The target is a DUF1579 domain-containing protein from Zobellia, and the sequence used may represent just one domain of it.

Target sequence: MLLVFLCAFGASAQETNVDQAAGLKRYIGEWVSTVSPESNEVGAQPDIKMVNVPKMEGTALQVEVFQFRNNAYVSILVELINHDVTTNKIVALGQNEKGESFSGTGSFSDKDHWLMTDHDFNGKHTQTVSFQFFSDNEVYLEGKDNTGKILWKTRYVKK

The site lay mainly on strands and neighbouring loops, where hydrophobic side chains were flanked by charged ones. The binder was a nanobody (VHH) that approached it with all three CDR loops and part of its framework.

Starting nanobody: QLQLQESGPGLVKPSETLSLTCTVSGGSVTARYAFLGWIRQPPGKGLEWIGDIDYERSTNYNPSLENRVTISVDTSKNQFSLKLSSVTAADTAVYYCARDDYLVGIGKPEEVRGQGTLVTVSS

Co-folded model of the target and the binder:
Amino acid sequence: MLLVFLCAFGASAQETNVDQAAGLKRYIGEWVSTVSPESNEVGAQPDIKMVNVPKMEGTALQVEVFQFRNNAYVSILVELINHDVTTNKIVALGQNEKGESFSGTGSFSDKDHWLMTDHDFNGKHTQTVSFQFFSDNEVYLEGKDNTGKILWKTRYVKK
Amino acid sequence: QLQLQESGPGLVKPSETLSLTCTVSGGSVTARYAFLGWIRQPPGKGLEWIGDIDYERSTNYNPSLENRVTISVDTSKNQFSLKLSSVTAADTAVYYCARDDYLVGIGKPEEVRGQGTLVTVSS
């Protein structure tokens, strides 16, 4: 049986009634990368740790990502991600270790699927990031450009 | 130093398969987090991403080309390759191989690209 993707041809955009704040709360916690994006196995020394600390009673997250380098975890990304009640969207602002800043906007389409569209501060689209929760303790992230090229992909499990 | 070099025929007949090889030196095609890809630039047009194969051998292809594209890796020769079937004059382009050493989950990839090779589709 072939699953057919659903495109809303001619239909007005109607936002799903998905609780965006509740969705974001699932991202709270400490996460470690698996041995590969295709596996849920965690090795002895995960390459990446992601630490998502709740702020504003859980409607915002302070995200920090660390890479293992030279026997230590080094911070490579900081980001504030929050639920904007005025738009009912998830919004983000962050910076990588090279000093490159970005902003993102997006939403959950259901409790397990979350999409963010990122721009640099010259207004150029840089990536679209998809998040797929397989459970409360496992999430897959993937960044793509506007041609569909995968820029990166990572599977995390919660510690 | 990581370097990429394209090789293959510069002339391909319509309806045949375009076949190119990228040889990697100063690094491994099995490097973790490497995406091994192909891009092209038709005359007078911008760059077009064709597809890539990741370090887990998962492929991702441009939807406009996906029925005609195959990308594969030969670890024994430290090479990866492109096959584009059923070519037409519209497939005439400079073809580049590229390696994106993308650090998981973060930012823009670091790209290393070959010099490019012109492939002309002509009867």
């Amino acid at each position: 049986m072939l699953l057919v993707f659903l495109c809303a041809f001619g239909a007005s955009a109607q936002e799903t009634n998905v609780d965006q704040a509740a969705g974001l709360k699932r991202y709270i916690g400490e996460w470690v990368s698996t041995v590969s994006p295709e596996s849920n196995e965690v090795g002895a020394q995960p390459d990446i740790k992601m630490v998502n600390v709740p702020k504003m009673e859980g409607t915002a997250l302070q995200v920090e990502v660390f890479q293992f380098r030279n026997n230590a975890y080094v911070s490579i990304l900081v980001e504030l991600i929050n639920h904007d009640v005025t738009t009912n969207k998830i919004v983000a602002l962050g910076q990588n270790e090279k000093g490159e800043s970005f902003s993102g906007t997006g939403s959950f389409s259901d409790k397990d699927h979350w999409l963010m569209t990122d721009h640099d501060f010259n207004g150029k689209h840089t990536q679209t990031v998809s998040f797929q929760f397989f459970s409360d303790n496992e999430v897959y992230l993937e960044g793509k450009d506007n041609t569909g090229k995968i820029l990166w992909k990572t599977r995390y499990v919660k510690k | 130093q990581l370097q990429l070099q394209e090789s293959g025929p510069g002339l391909v007949k319509p309806s045949e398969t375009l076949s190119l090889t990228c040889t990697v030196s100063g690094g491994s095609v099995t490097a973790r987090y490497a995406f091994l890809g192909w891009i092209r630039q038709p005359p007078g047009k911008g760059l077009e991403w064709i597809g890539d194969i990741d370090y887990e051998r998962s492929t991702n292809y441009n939807p406009s080309l996906e029925n005609r594209v195959t990308i594969s890796v030969d670890t024994s020769k430290n090479q990866f390759s492109l096959k584009l079937s059923s070519v037409t004059a519209a497939d005439t382009a400079v073809y580049y191989c590229a390696r994106d050493d993308y650090l998981v989950g973060i930012g823009k990839p670091e790209e290393v690209r070959g010099q490019g090779t012109l492939v002309t589709v002509s009867s």

Residues are numbered sequentially along each chain, not by an antibody scheme, and belong to the nanobody unless identified as the target's. All structures and binding effects described here are computed predictions, not laboratory measurements. Each mutant was made from and compared with the best design so far, called the parent.

## Mutant 1: Ser58→Arg

Ser58 in CDR2, which only grazed target Glu38 and Lys153, was replaced by arginine. The mutant underperformed in silico. No reliable binding pose emerged, so a poor fit of the larger side chain was only a possible explanation.

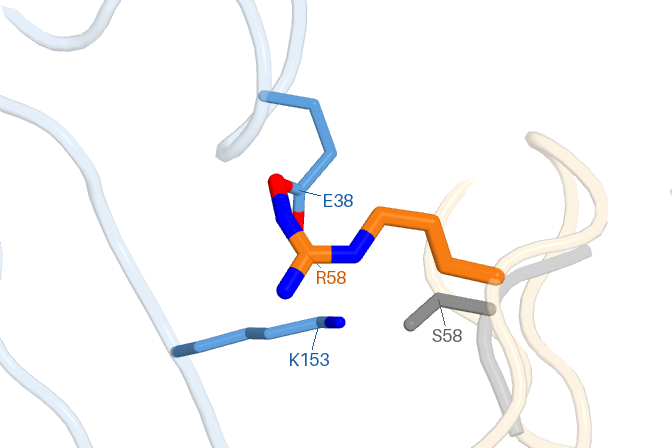
Ser58→Arg beside target Glu38 and Lys153, with the old side chain gray, the new one orange and target residues blue. Dashes in these pictures mark polar contacts in a single prediction; the text goes by what most predictions agree on, which may be fewer bonds.

## Mutant 2: Leu103→Gly

Glycine replaced Leu103, a CDR3 residue resting against target Gln67. The calculation disfavored this mutant and could not place it with confidence. Removing the side chain probably cost packing and made the loop more flexible.

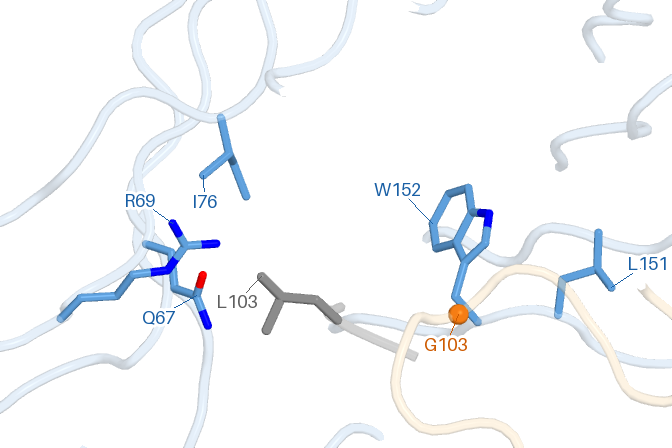
Leu103→Gly laid onto the parent's pose, near target Gln67, Ile76 and Trp152.

## Mutant 3: Gly105→Leu

Gly105 in CDR3, whose backbone hydrogen-bonded to target Thr154, became leucine. The substitution was predicted to be tolerated, without advantage, and was not kept. Leucine lay against target Val65 and Trp152 and made backbone hydrogen bonds to target Gln127 and Trp152. However, Val104 lost its packing with target Ile48, which may have offset the gain.

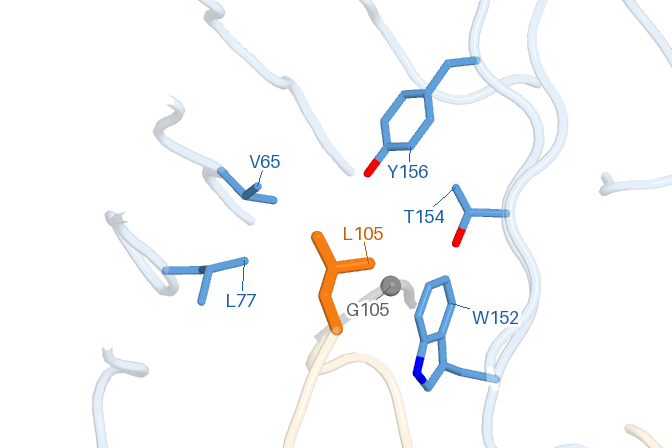
Gly105→Leu among target Val65, Trp152 and Thr154.

## Mutant 4: Leu103→Ile

Leu103, in contact with target Gln67, was exchanged for its isomer isoleucine. This mutant outperformed the starting design in silico and became the parent. Ile103 kept that contact, reached target Ile48 and formed a backbone hydrogen bond to target Thr154. Branching closer to the backbone may have settled the loop against these strands.

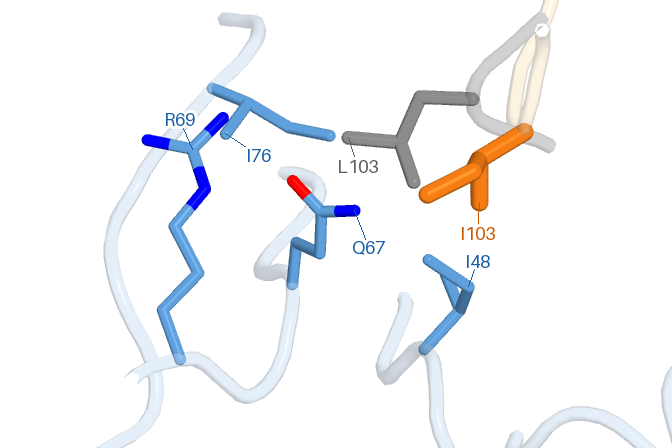
Leu103→Ile with target Ile48, Gln67 and Ile76.

## Mutant 5: Lys108→Asp

Aspartate reversed the charge of Lys108 in CDR3, which had marginal contact with target Glu100. The calculation found little difference, and the parent was retained. Asp108 had no persistent partner, suggesting that neither side chain contributed much in this setting.

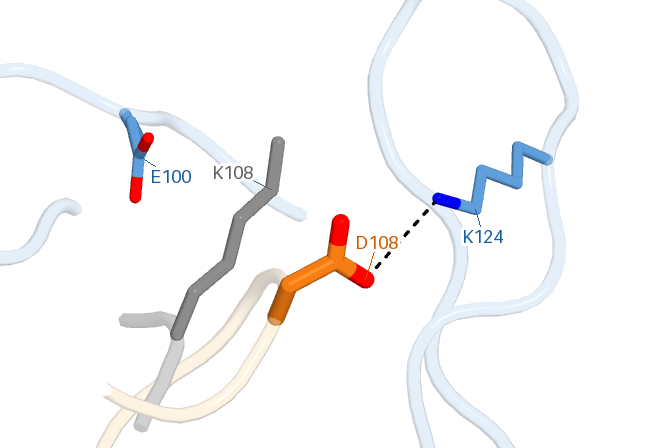
Lys108→Asp near target Glu100 and Lys124.

## Mutant 6: Asp54→Tyr

Asp54 in CDR2, which formed a salt bridge with target Lys153, was changed to tyrosine. This was predicted to be severely damaging. The complex could not be modelled reliably, but a bulky neutral ring cannot replace a carboxylate in an ion pair, so loss of the bridge was a likely cause.

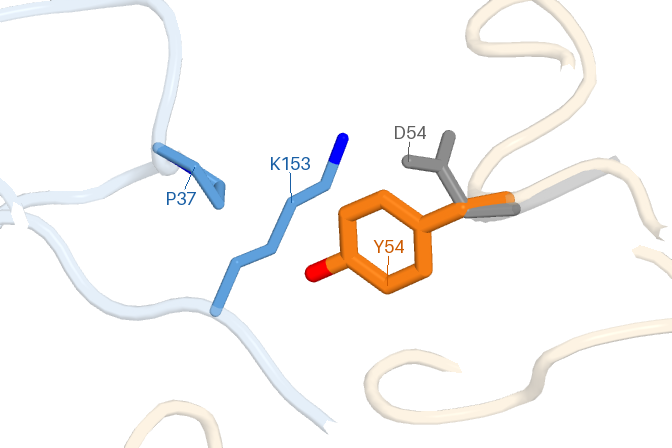
Asp54→Tyr laid onto the parent's pose, beside target Pro37 and Lys153.

## Mutant 7: Arg32→Lys

Lysine replaced Arg32 in CDR1, which paired with target Asp47 and hydrogen-bonded to the backbone of target Val35. The exchange was predicted to be tolerated but was not carried forward. Lysine preserved the salt bridge without the hydrogen bond, suggesting that positive charge was the more important feature.

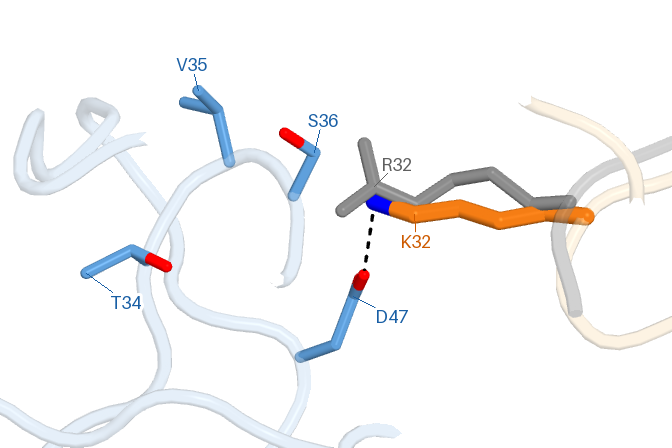
Arg32→Lys with target Val35 and Asp47.

## Mutant 8: Asn60→Pro, Gly105→Ala, Ile106→Val

Three contacting residues changed together. Asn60 in CDR2 had hydrogen-bonded to the backbone of target Gly148 and touched target Ile150. In this parent, the Gly105 backbone bonded to target Gln127, and Ile106 lay against target Leu77 and Asn96. The mutant underperformed in silico and had no dependable pose. Proline lacks asparagine's hydrogen-bonding amide, but no single substitution could be blamed.

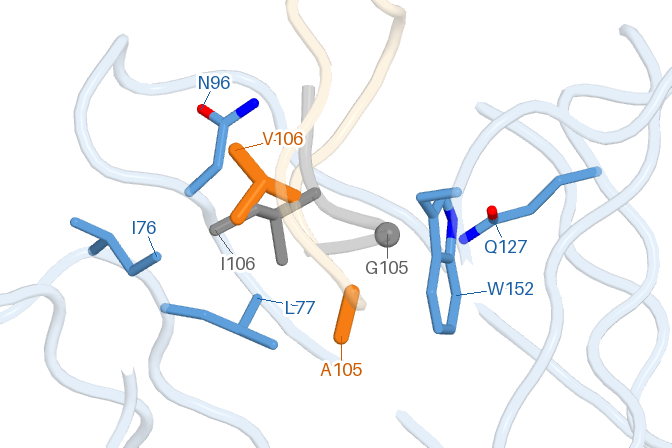
Ile106→Val and Gly105→Ala near target Leu77, Asn96 and Gln127.

## Mutant 9: Phe35→Leu, Ile103→Leu, Lys108→Asp

Before these substitutions, Phe35 in CDR1 covered target Ile150 and Trp152, Ile103 engaged target Ile48, Gln67 and Thr154, and Lys108 skimmed target Glu100. The combination was disfavored by the calculation.

Leu35 retained only target Ile150, while Leu103 and Asp108 made glancing contacts. Glu110 lost its salt bridge with target Lys98. New contacts from CDR1 and CDR2 to target Val35 and Ser36 apparently did not compensate.

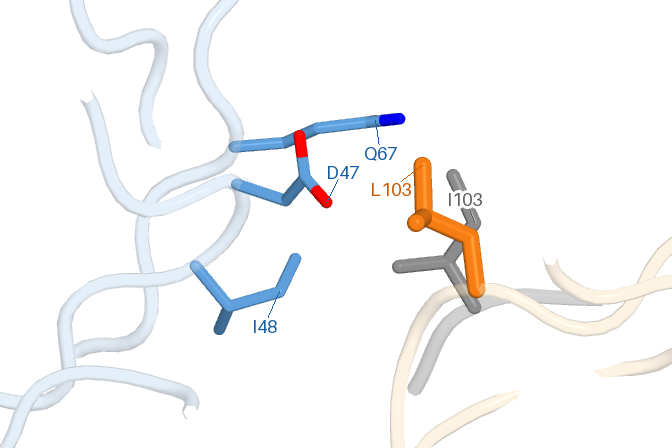
Ile103→Leu beside target Asp47, Ile48 and Gln67.

## Mutant 10: Tyr55→His, Asp100→Thr, Lys108→Asp

Of the residues replaced, Tyr55 in CDR2 rested on target Pro37, Asp100 in CDR3 formed a salt bridge with target Lys149, and Lys108 grazed target Glu100. The calculation strongly favored this mutant, which became the parent.

His55 only brushed target Ser36, Thr100 scarcely reached target Lys149, and Asp108 sat near the like charge of target Glu100. These contacts did not explain the gain. Elsewhere, Val104 gained packing with target Thr154 and Pro109 with target Leu151, so CDR3 may have seated better, although no one substitution could be credited.

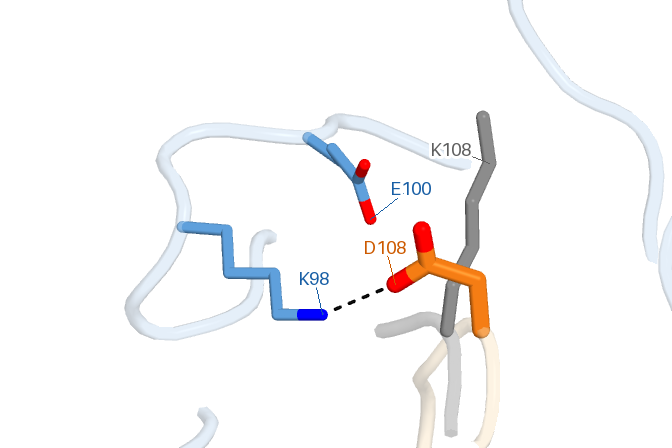
Lys108→Asp with target Lys98 and Glu100.

## Mutant 11: Arg32→Phe, Phe35→Ile, Gly105→Arg

In the parent, Arg32 paired with target Asp47, Phe35 spanned target Ile150 through Lys153, and the Gly105 backbone bonded to target Gln127. Replacing all three was predicted to be highly damaging, and no trustworthy pose resulted. A lost salt bridge, reduced aromatic packing and a charge in hydrophobic surroundings were all plausible contributors.

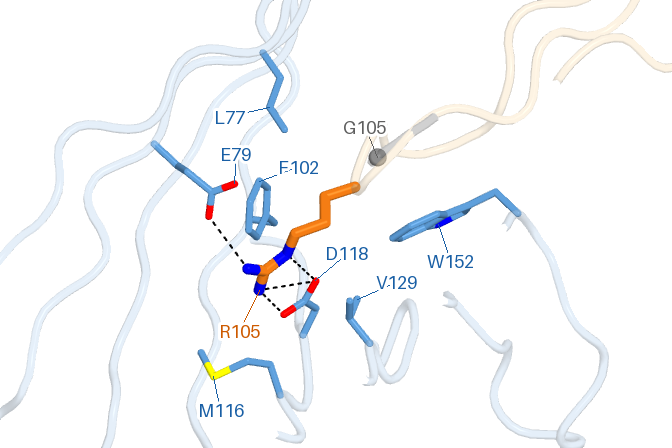
Gly105→Arg near target Leu77, Phe102, Asp118 and Trp152.

## Mutant 12: Glu111→Met

Methionine replaced Glu111, a CDR3 residue in faint contact with target Lys149. The substitution was predicted to be advantageous and was carried forward. Met111 itself made no lasting target contact, but Asp52 gained a salt bridge with target Lys149, and Ile106 gained packing with target Lys98. The benefit was probably indirect: removing one carboxylate may have freed target Lys149 to pair with another.

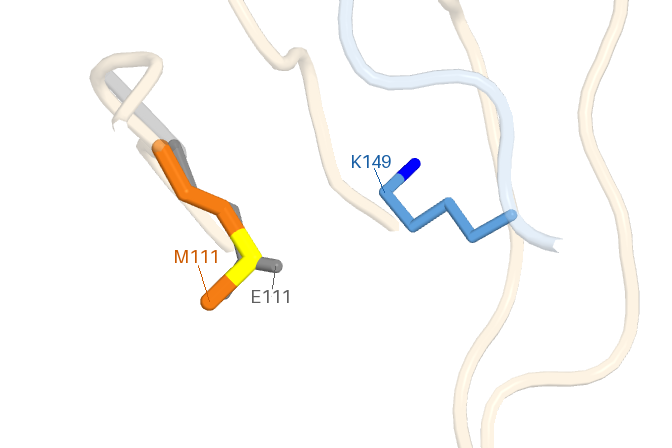
Glu111→Met with target Lys149.

## Mutant 13: Thr30→Asp, Arg32→Tyr, Asp108→Gln

Thr30 in CDR1 had no stable target contact, whereas Arg32 touched target Val35 and paired with target Asp47. Asp108, near target Glu100, bonded through its backbone to target Lys98. With all three replaced, the mutant greatly underperformed in silico.

Tyr32 hydrogen-bonded to target Thr34 and leaned on target Ser36 and Pro37, but the salt bridge was gone. Asp30 found no partner, and Gln108 hardly reached target Lys98. Phe35, Asp52 and Gly105 also lost contacts, suggesting disruption across the interface.

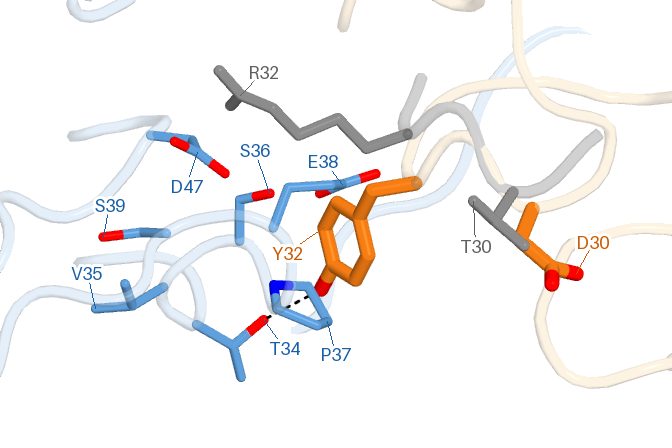
Arg32→Tyr and Thr30→Asp near target Thr34, Ser36, Pro37 and Asp47.

## Mutant 14: Gly105→Glu

Gly105, with its backbone hydrogen bond to target Gln127, became glutamate. The calculation strongly disfavored the change. Glu105 lay against target Val65 and Trp152, bonded through its backbone to the latter, and hydrogen-bonded to target Tyr156, while Ile106 left target Lys98. Leucine had been tolerated here in an earlier parent, so burying a charge was a likelier problem than size.

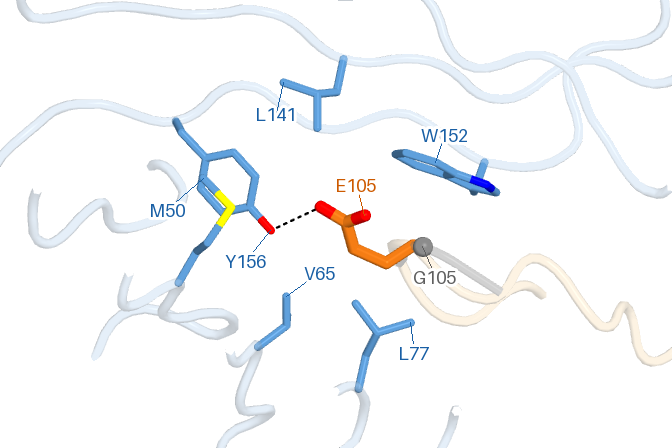
Gly105→Glu among target Val65, Leu77, Trp152 and Tyr156.

## Mutant 15: Tyr33→Trp, Val104→Phe, Ile106→Pro

Tyr33 in CDR1 had touched target Val35 and hydrogen-bonded to target Asp47. Val104 had nestled against target Ile48, Trp152 and Thr154, and Ile106 against target Asn96 and Lys98. Together, the substitutions were predicted to be very damaging.

Trp33 contacted target Asp47 and Ile48 without the hydrogen bond. Phe104 met target Ile48 and Ile76 but left target Trp152 and Thr154. Pro106 found packing with target Leu77, Phe102 and Gln127, apparently too little to balance those losses.

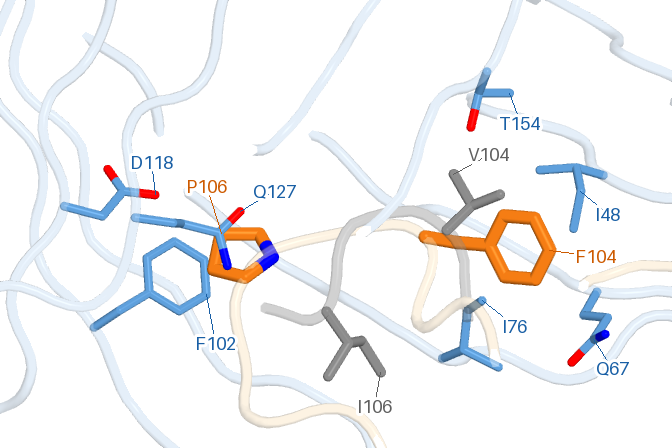
Ile106→Pro and Val104→Phe near target Ile48, Ile76, Phe102 and Gln127.

## Mutant 16: Phe35→Leu, His55→Tyr, Ile103→Leu

This mutant shrank Phe35, which lay along target Ile150 through Lys153, and reverted His55 and Ile103, which touched target Val35 and Ile76 respectively. It underperformed by a wide margin in silico and could not be positioned confidently. The result fitted the earlier preference for Ile103, although the three effects could not be separated.

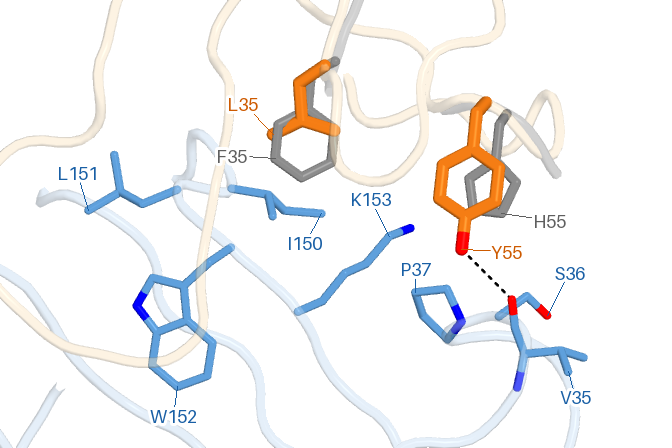
Phe35→Leu and His55→Tyr with target Val35, Pro37, Ile150 and Trp152.

## Mutant 17: Val104→Gln

Glutamine replaced Val104, which packed against target Ile48, Trp152 and Thr154. The substitution was heavily disfavored by the calculation. Gln104 instead contacted target Val65, Trp152 and Tyr156, hydrogen-bonding to the last. Tyr102 shifted from target Leu151 to Lys153, and both Ile106 and Asp108 lost contacts with target Lys98. A longer, polar side chain probably suited this hydrophobic patch poorly and displaced the loop.

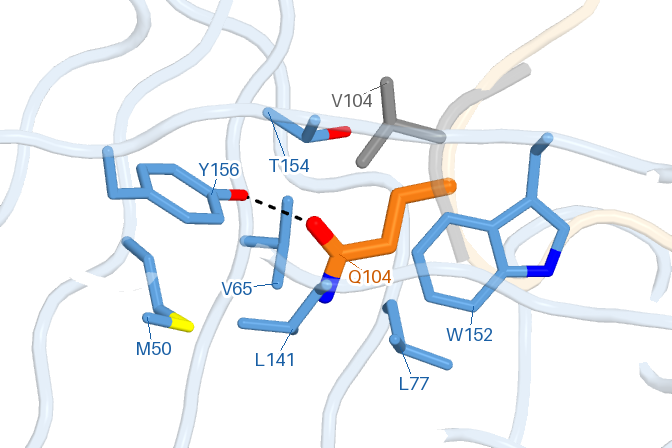
Val104→Gln among target Val65, Trp152, Thr154 and Tyr156.

## Mutant 18: Ser58→His

Ser58, lightly touching target Lys153, was changed to histidine. The mutant underperformed its parent in silico. His58 made the same marginal contact, so the contacts offered no explanation, although both larger residues tried here were disfavored.

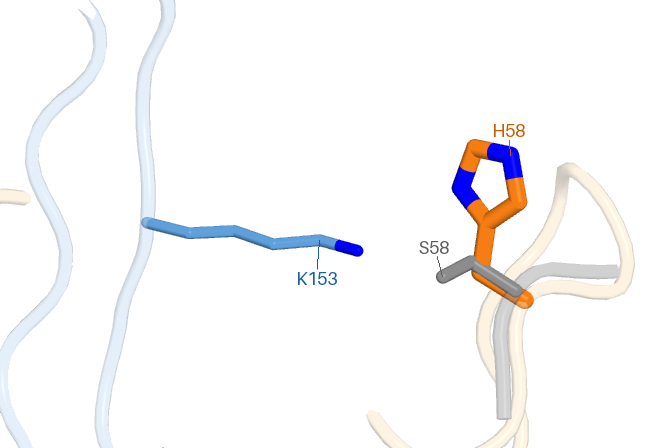
Ser58→His beside target Lys153.

## The final design and the target's preferences

Mutant 12 was the best design overall, carrying Tyr55→His, Asp100→Thr, Leu103→Ile, Lys108→Asp and Glu111→Met. It far outperformed the starting nanobody in silico, and its interface was predicted with confidence.

Final nanobody: QLQLQESGPGLVKPSETLSLTCTVSGGSVTARYAFLGWIRQPPGKGLEWIGDIDHERSTNYNPSLENRVTISVDTSKNQFSLKLSSVTAADTAVYYCARTDYIVGIGDPEMVRGQGTLVTVSS

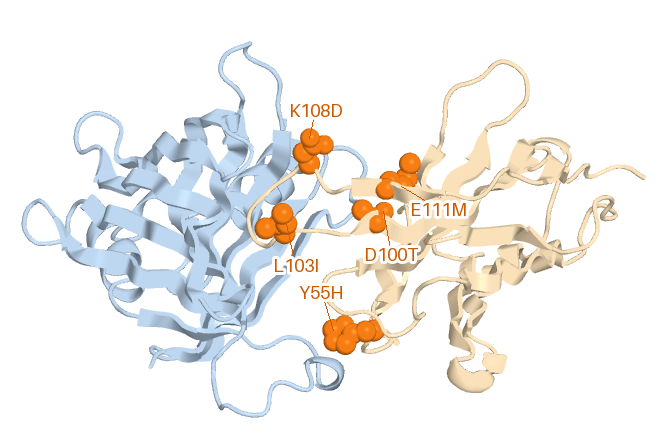
The final complex, with the target pale blue, the nanobody pale orange and side chains that differ from the start shown as orange spheres.

The predictions favored a hydrophobic centre, with branched Ile103 and compact Val104 covering target Ile48, Ile76, Trp152 and Thr154. Phe35, Tyr102 and Pro109 extended the packing along target Ile150 through Lys153, although none was varied alone. Position 105 accepted glycine or leucine.

Around this centre, the predictions favored complementary charges: arginine or lysine at position 32 for target Asp47, and aspartate at position 54 for target Lys153. Asp52 and Glu110 formed further modelled salt bridges with target Lys149 and Lys98 respectively. Methionine was preferred to glutamate at position 111, while His55, Thr100 and Asp108 were favored as a group.

The calculations argued against replacing Asp54 with a bulky neutral residue, enlarging Ser58, removing the side chain at position 103, or placing glutamine at 104 or glutamate at 105. In that hydrophobic centre, a new hydrogen bond did not appear to repay the cost of burying a polar group.